Student: The target is the FimD/PapC C-terminal domain-containing protein from Escherichia coli: MLNITAANGKSIPFAAEVYQGEVMIGSMGQGGQAFVRGINDSGELIVRWYENNQTIDCKLHYQFPAQPQTLGSTNTLLLNNLTCQVANH

The starting nanobody, numbered sequentially along its chain, is: QVQLVESGGGLVQAGGSLRLSCTASGRTFSTLNMAWFRQAPGKERDRVSAITSFFGNTWYHDSVKGRFTISRDNAKNTVYLQMNSLKPEDTAVYYCAAAPYGPGSYDRGYYYWGQGTQVTVSS

In silico complex, binder last:
């Protein structure tokens, strides 16, 4: 699970798409929580949503620590305090 | 292109439970973001819960969080709302709604709507 906010302080909408390259690996849940599958140990993600018929891309970089935190008893990896930057286009 | 049919509404005493079902036809269900809305008399229609088409992420309105559970079964083209610990203020017509994945899917909210099912919670 990833906890993601936009650098401009706005909430990322529920159901915003999470991409690793061109592959959608997850979506935004409630409260800035994203569940993803097939994520690497580090890299770049795009959080994408749609507003006024325009695509909004919000880029972030991430790095899992050597001893990653897990969420409860499910062994879901947890990474907090991610911030994405909205691209100017 | 999508038809939505709700079922499972009815009359129940406060503290009781109901399970709503919504079956979709006419398009690949697994690509639809699904939601439940409700409208009480004299109130605006509000989103109660939602579930995404990919990875099944869920959203709950604060007034129902911990009491209601949304789920989907893509093999049956069905979304469910399990409603527990019902209160009289949950009395409303409940609507199933759908939006296709992709550009414009959230620009105007949900595109497809069911006819609604009445839920009445008595004291």

Tutor: All the structures and effects we discuss are computed predictions, with no experimental testing behind them.

Student: What does Phe55→Trp do in the binder's CDR2?

Tutor: It ranks worse. Phe55 lies against target Ile25, Gly26 and Arg37, whereas the mutant cannot be placed reliably. The larger ring may not fit.

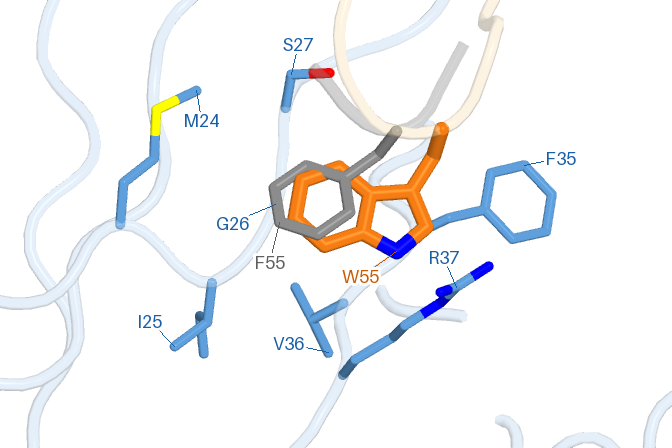
Phe55→Trp near target Ile25, Gly26 and Arg37, with the old side chain gray, the new one orange and target residues blue. Here and below, any dashes link polar atoms that lie close in one sampled model; some don't hold up in repeat predictions, and the text doesn't count them.

Student: And Asn57→Asp, in the same loop?

Tutor: Predicted binding is reduced. Asn57 touches target Phe14 and Gly29 and hydrogen-bonds to Ser27, including its backbone. The mutant's pose is uncertain, but aspartate loses a hydrogen-bond donor and adds a charge, which may be costly here.

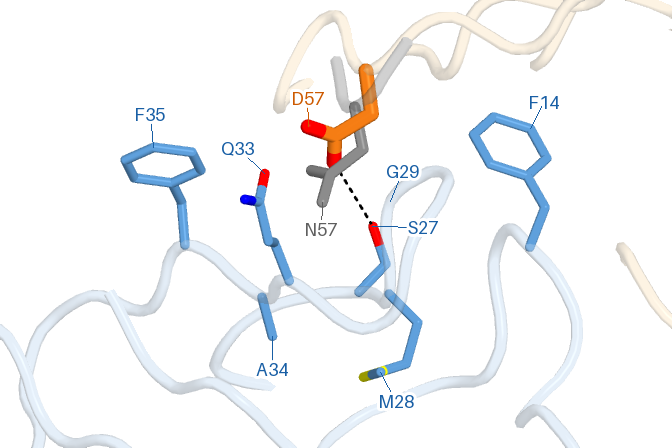
Asn57→Asp near target Phe14, Ser27 and Gly29.

Student: What about Pro103→Gly + Ser105→Phe + Asp107→Pro in CDR3?

Tutor: This ranks far worse. Originally, Pro103 rests on target Tyr50, Asp107 grazes target Glu51, and Ser105 has no consistent partner. No dependable pose emerges, and we cannot single out one replacement.

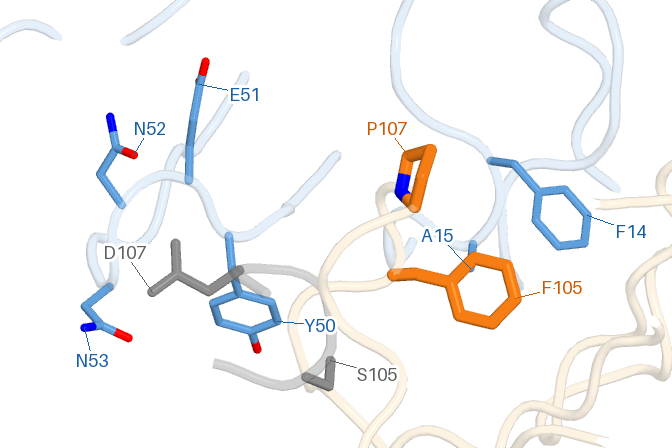
Ser105→Phe and Asp107→Pro laid onto the earlier pose, near target Phe14, Tyr50 and Glu51.

Student: How does Tyr101→Arg fare in CDR3?

Tutor: The modelled interaction gets stronger, making this the current lead. Tyrosine sits against target Glu17 and Met24; arginine instead lies along target Tyr50 and hydrogen-bonds to it. Its long, flexible side chain may reach polar partners more easily.

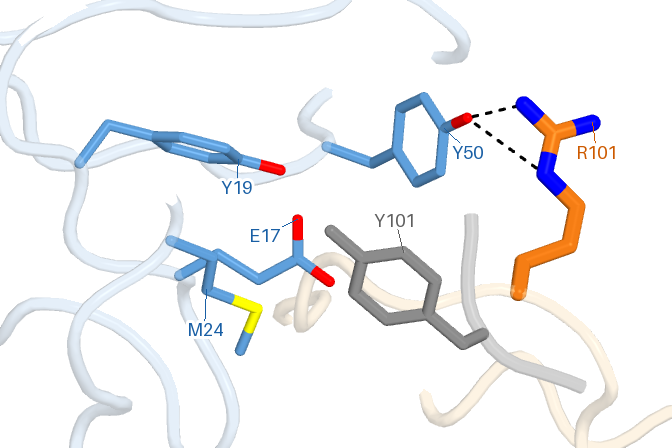
Tyr101→Arg among target Glu17, Met24 and Tyr50.

Student: From there, Arg101→Trp + Pro103→Glu + Gly104→Phe?

Tutor: Predicted binding is reduced. Position 101 loses target Tyr50, and Glu103 only brushes it, where proline also met Glu17, Arg48 and Trp49. Phe104 touches target Ala15 but lacks glycine's backbone bonds to Ala15 and Tyr50. A new bond from binder Gly102 to Tyr50 apparently cannot compensate.

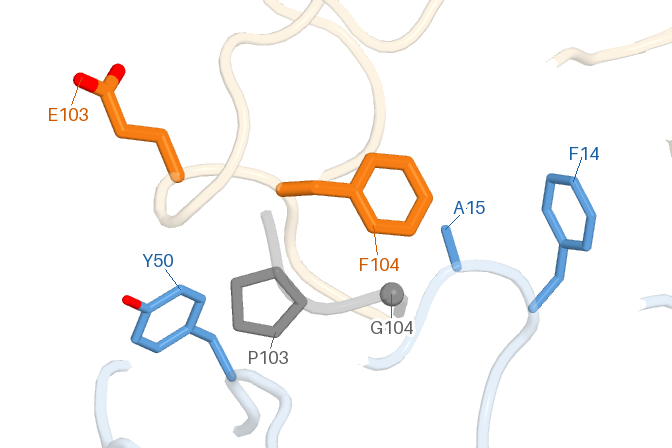
Pro103→Glu and Gly104→Phe near target Ala15 and Tyr50, with the old binder laid onto the new pose.

Student: What happens with Phe55→Leu?

Tutor: Predicted binding is essentially unchanged, so Phe55 stays. Leucine trades target Ile25, Gly26 and Arg37 for Phe35 and Val36. Binder Arg101 gains target Met24 while binder Asn57 loses target Phe14, plausibly an even exchange.

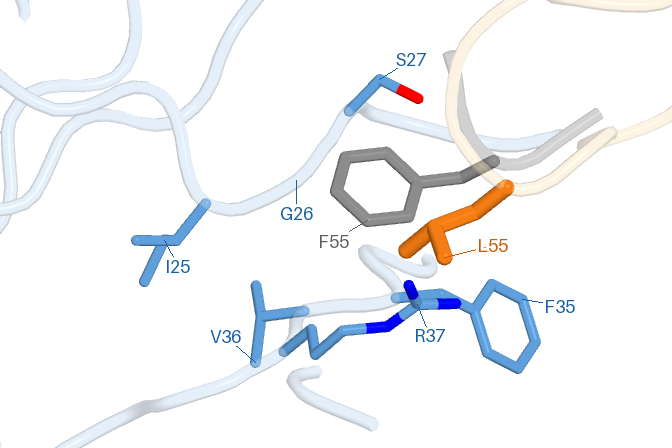
Phe55→Leu near target Ile25, Phe35 and Val36.

Student: And Ala50→Asp + Phe55→Gln + Gly104→Met?

Tutor: That ranks far worse, with no trustworthy pose. It puts a charge where binder Ala50 meets target Phe14, makes position 55 polar, and adds bulk where Gly104 bonds to the target backbone. Any of these could hurt.

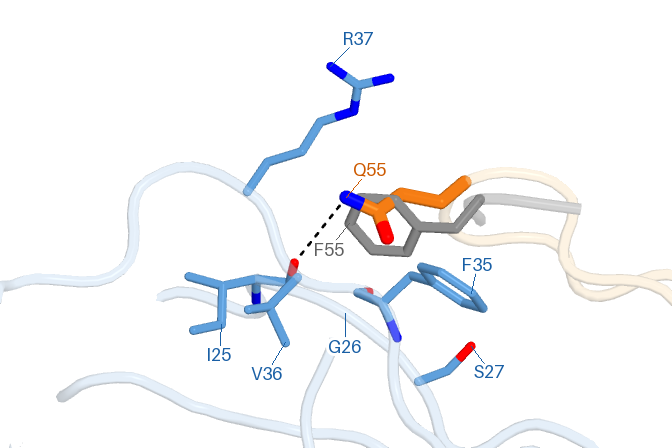
Phe55→Gln near target Ile25, Gly26 and Arg37.

Student: What about Ser105→Asp + Tyr106→Asp?

Tutor: It ranks about the same and is not kept. Asp105 improves on serine's faint contacts, touching target Pro13 and bonding to Phe14's backbone, while binder Arg108 gains a bond to target Asn52. But Asp106 gives up tyrosine's contacts with target Ser11, Pro13 and Glu51, perhaps cancelling those gains.

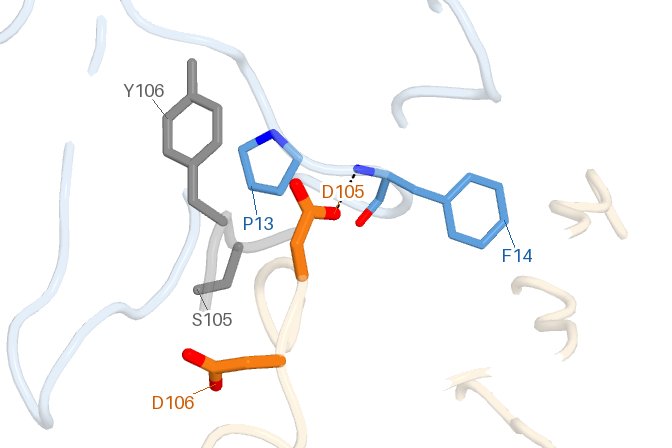
Ser105→Asp and Tyr106→Asp near target Pro13 and Phe14, with the old binder laid onto the new pose.

Student: Back in CDR2, Thr52→Phe?

Tutor: The modelled interaction gets much weaker. Threonine nestles against target Phe14 and Ala15, and the mutant finds no convincing placement. There is probably too little room for a ring.

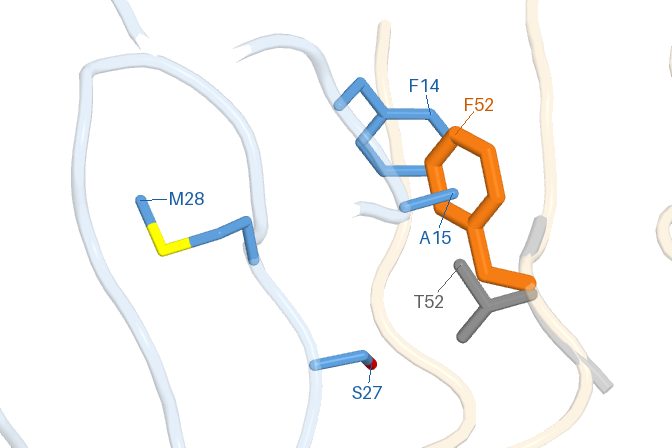
Thr52→Phe laid onto the earlier pose, near target Phe14 and Ala15.

Student: Ser105→Met by itself?

Tutor: It ranks worse. Serine skims target Pro13, Phe14 and Tyr50, while methionine settles against Pro13 alone. These contacts do not clearly explain the drop.

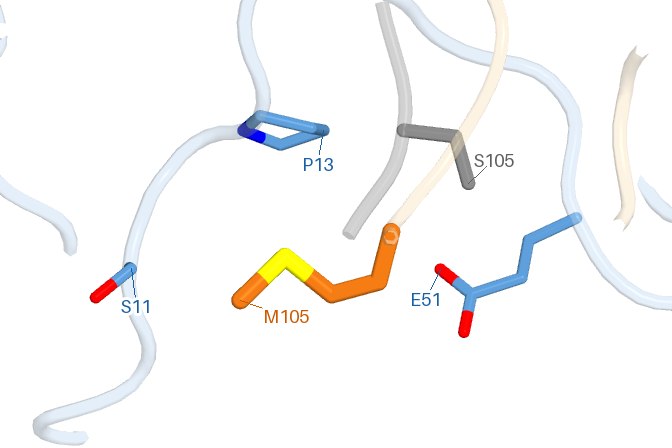
Ser105→Met near target Ser11, Pro13 and Glu51, with the old binder laid onto the new pose.

Student: How about Pro103→Gly + Ser105→Phe + Arg108→Asn?

Tutor: Predicted binding is improved, and this becomes the current lead. Gly103 gives up proline's contacts, but Phe105 spreads across target Pro13, Ala15, Ala16, Glu17, Trp49 and Tyr50. Binder Tyr106 gains a bond to target Glu51; position 108 has no steady partner either way.

The aromatic ring may suit this largely nonpolar patch, though its contribution is not isolated. The same replacements at 103 and 105 fared badly alongside Pro107 and Tyr101, so context matters.

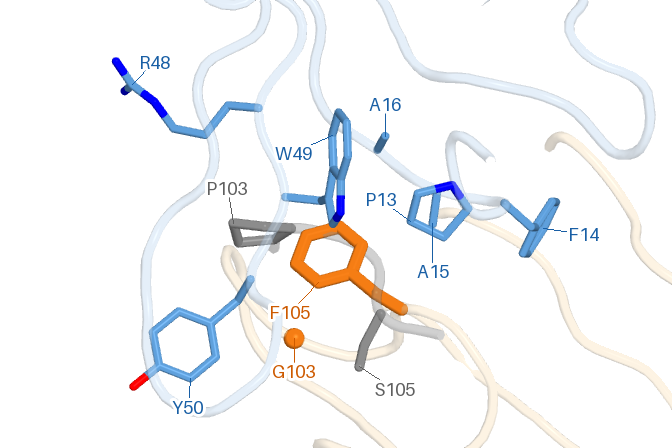
Pro103→Gly and Ser105→Phe near target Pro13, Trp49 and Tyr50.

Student: And Asn57→Asp + Arg101→His + Gly104→Asp?

Tutor: This mutant ranks worse. Asp57 loses asparagine's bonds to target Ser27. His101 touches target Tyr50, replacing the bond arginine now makes to Tyr19. Asp104 gains target Pro13 and a backbone bond to Phe14, but binder Phe105 loses target Ala15 and Ala16. The losses may outweigh the gains.

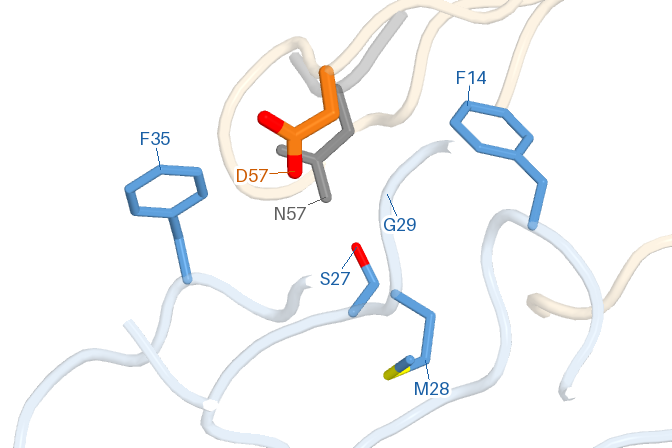
Asn57→Asp near target Phe14, Ser27 and Phe35.

Student: What does Thr58→Ala do in CDR2?

Tutor: Predicted binding is about unchanged, and Thr58 stays. Both residues only skirt target Phe14 and Gln30, so this side chain seems to contribute little.

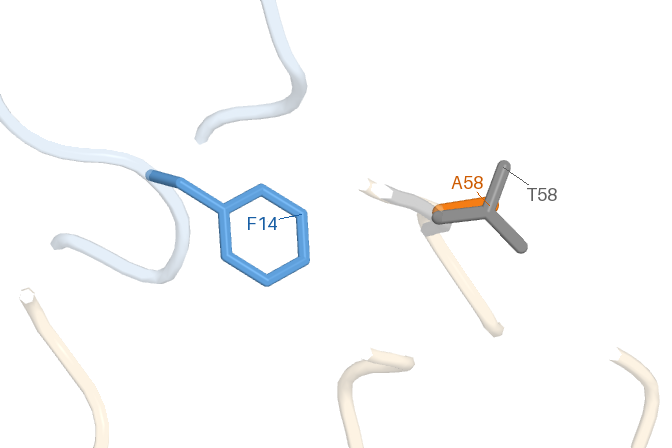
Thr58→Ala beside target Phe14.

Student: What about Phe55→Leu on the current lead?

Tutor: Here it ranks better and is carried forward. Phenylalanine now touches target Gly26, Phe35, Val36 and Arg37; leucine keeps just Phe35 and Val36. Fewer contacts do not explain the gain, but the earlier neutral result suggests that it depends on the remodelled CDR3.

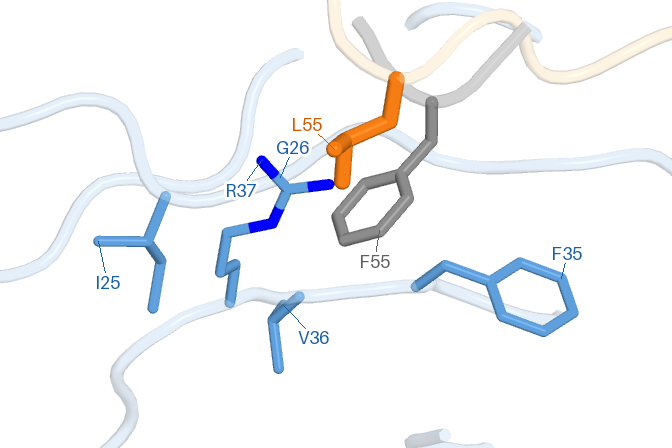
Phe55→Leu near target Phe35, Val36 and Arg37.

Student: And Gly102→Gln + Tyr106→Lys?

Tutor: The modelled interaction gets weaker. Position 102 switches its backbone bond from target Glu17 to Tyr50. Lys106 still touches target Glu51, but loses tyrosine's bond to it and its contacts with Pro13 and Trp49. Although the loop gains backbone bonds, binder Phe105 leaves target Pro13, Ala15 and Ala16, which may be the cost.

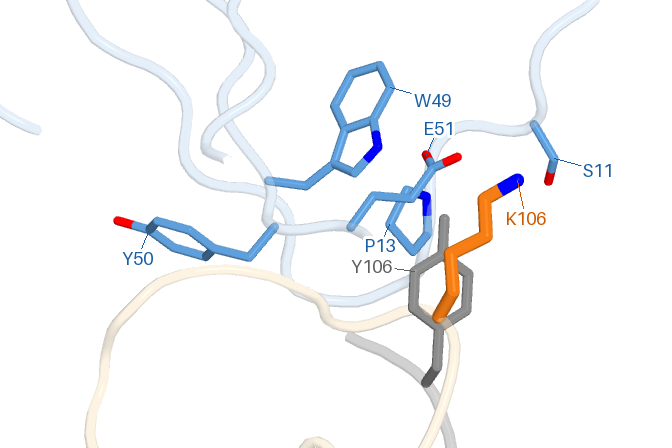
Tyr106→Lys near target Pro13, Trp49 and Glu51.

Student: How does Trp59→Val fare in CDR2?

Tutor: It ranks worse. Both residues contact target Phe14 and Gln30, and binder Thr52 even gains a bond to target Ser27. Valine presumably covers less surface than the broad indole ring.

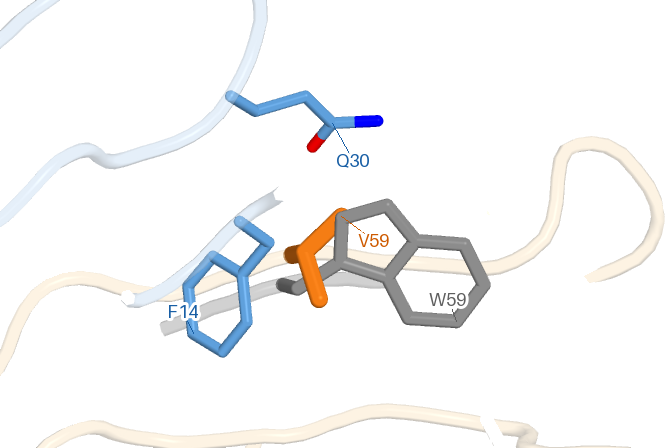
Trp59→Val beside target Phe14 and Gln30.

Student: What about Asn57→Leu + Tyr106→Gly?

Tutor: Predicted binding is improved, so both are kept. Leu57 exchanges asparagine's bonds to target Ser27 for close contact with Phe14, Ser27 and Phe35, a plausible hydrophobic fit. Gly106 abandons target Pro13, Trp49 and Glu51. The pose shifts: binder Gly103 forms backbone bonds with target Ala15 and Tyr50, and binder Phe105 trades target Ala15 for Ser11. Neither replacement can take sole credit.

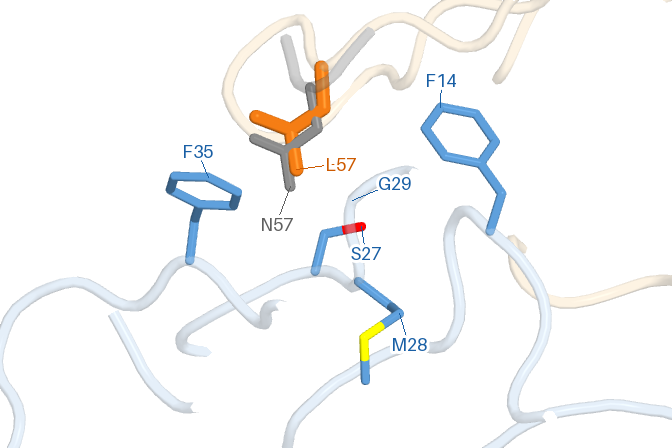
Asn57→Leu near target Phe14, Ser27 and Phe35.

Student: Which design comes out on top?

Tutor: That one, carrying Phe55→Leu + Asn57→Leu + Tyr101→Arg + Pro103→Gly + Ser105→Phe + Tyr106→Gly + Arg108→Asn. It ranks far better than the start, with a moderately confident predicted interface: QVQLVESGGGLVQAGGSLRLSCTASGRTFSTLNMAWFRQAPGKERDRVSAITSFLGLTWYHDSVKGRFTISRDNAKNTVYLQMNSLKPEDTAVYYCAAAPRGGGFGDNGYYYWGQGTQVTVSS

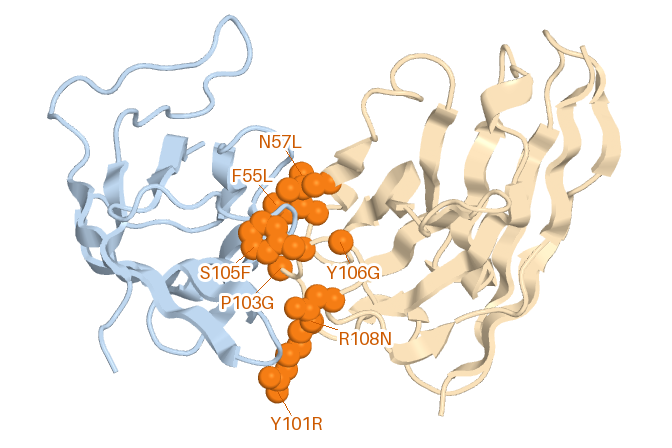
The final complex, with the target pale blue, the binder pale orange and the changed side chains as orange spheres.

Student: So what does this target want from a binder?

Tutor: The predictions favor a largely nonpolar CDR2 around target Phe14: small Ala50 and Thr52, a broad Trp59, and Leu57, which joins Leu55 against target Phe35. Binder Phe54 covers target Met24 to Gly26, and the backbone of framework Tyr60 bonds to target Gln30, though neither position is varied here.

In CDR3, they favor Arg101 against target Tyr50, glycines at 102 and 103 whose backbones bond to target Glu17, Ala15 and Tyr50, and an aromatic Phe105 by target Pro13. Position 106 need not make contact.

They disfavor a ring at binder position 52, tryptophan at 55, aspartate at 57, valine at 59 and methionine at 105. Replacing Gly102 or Gly104 also looks risky, although that evidence comes only from combined replacements.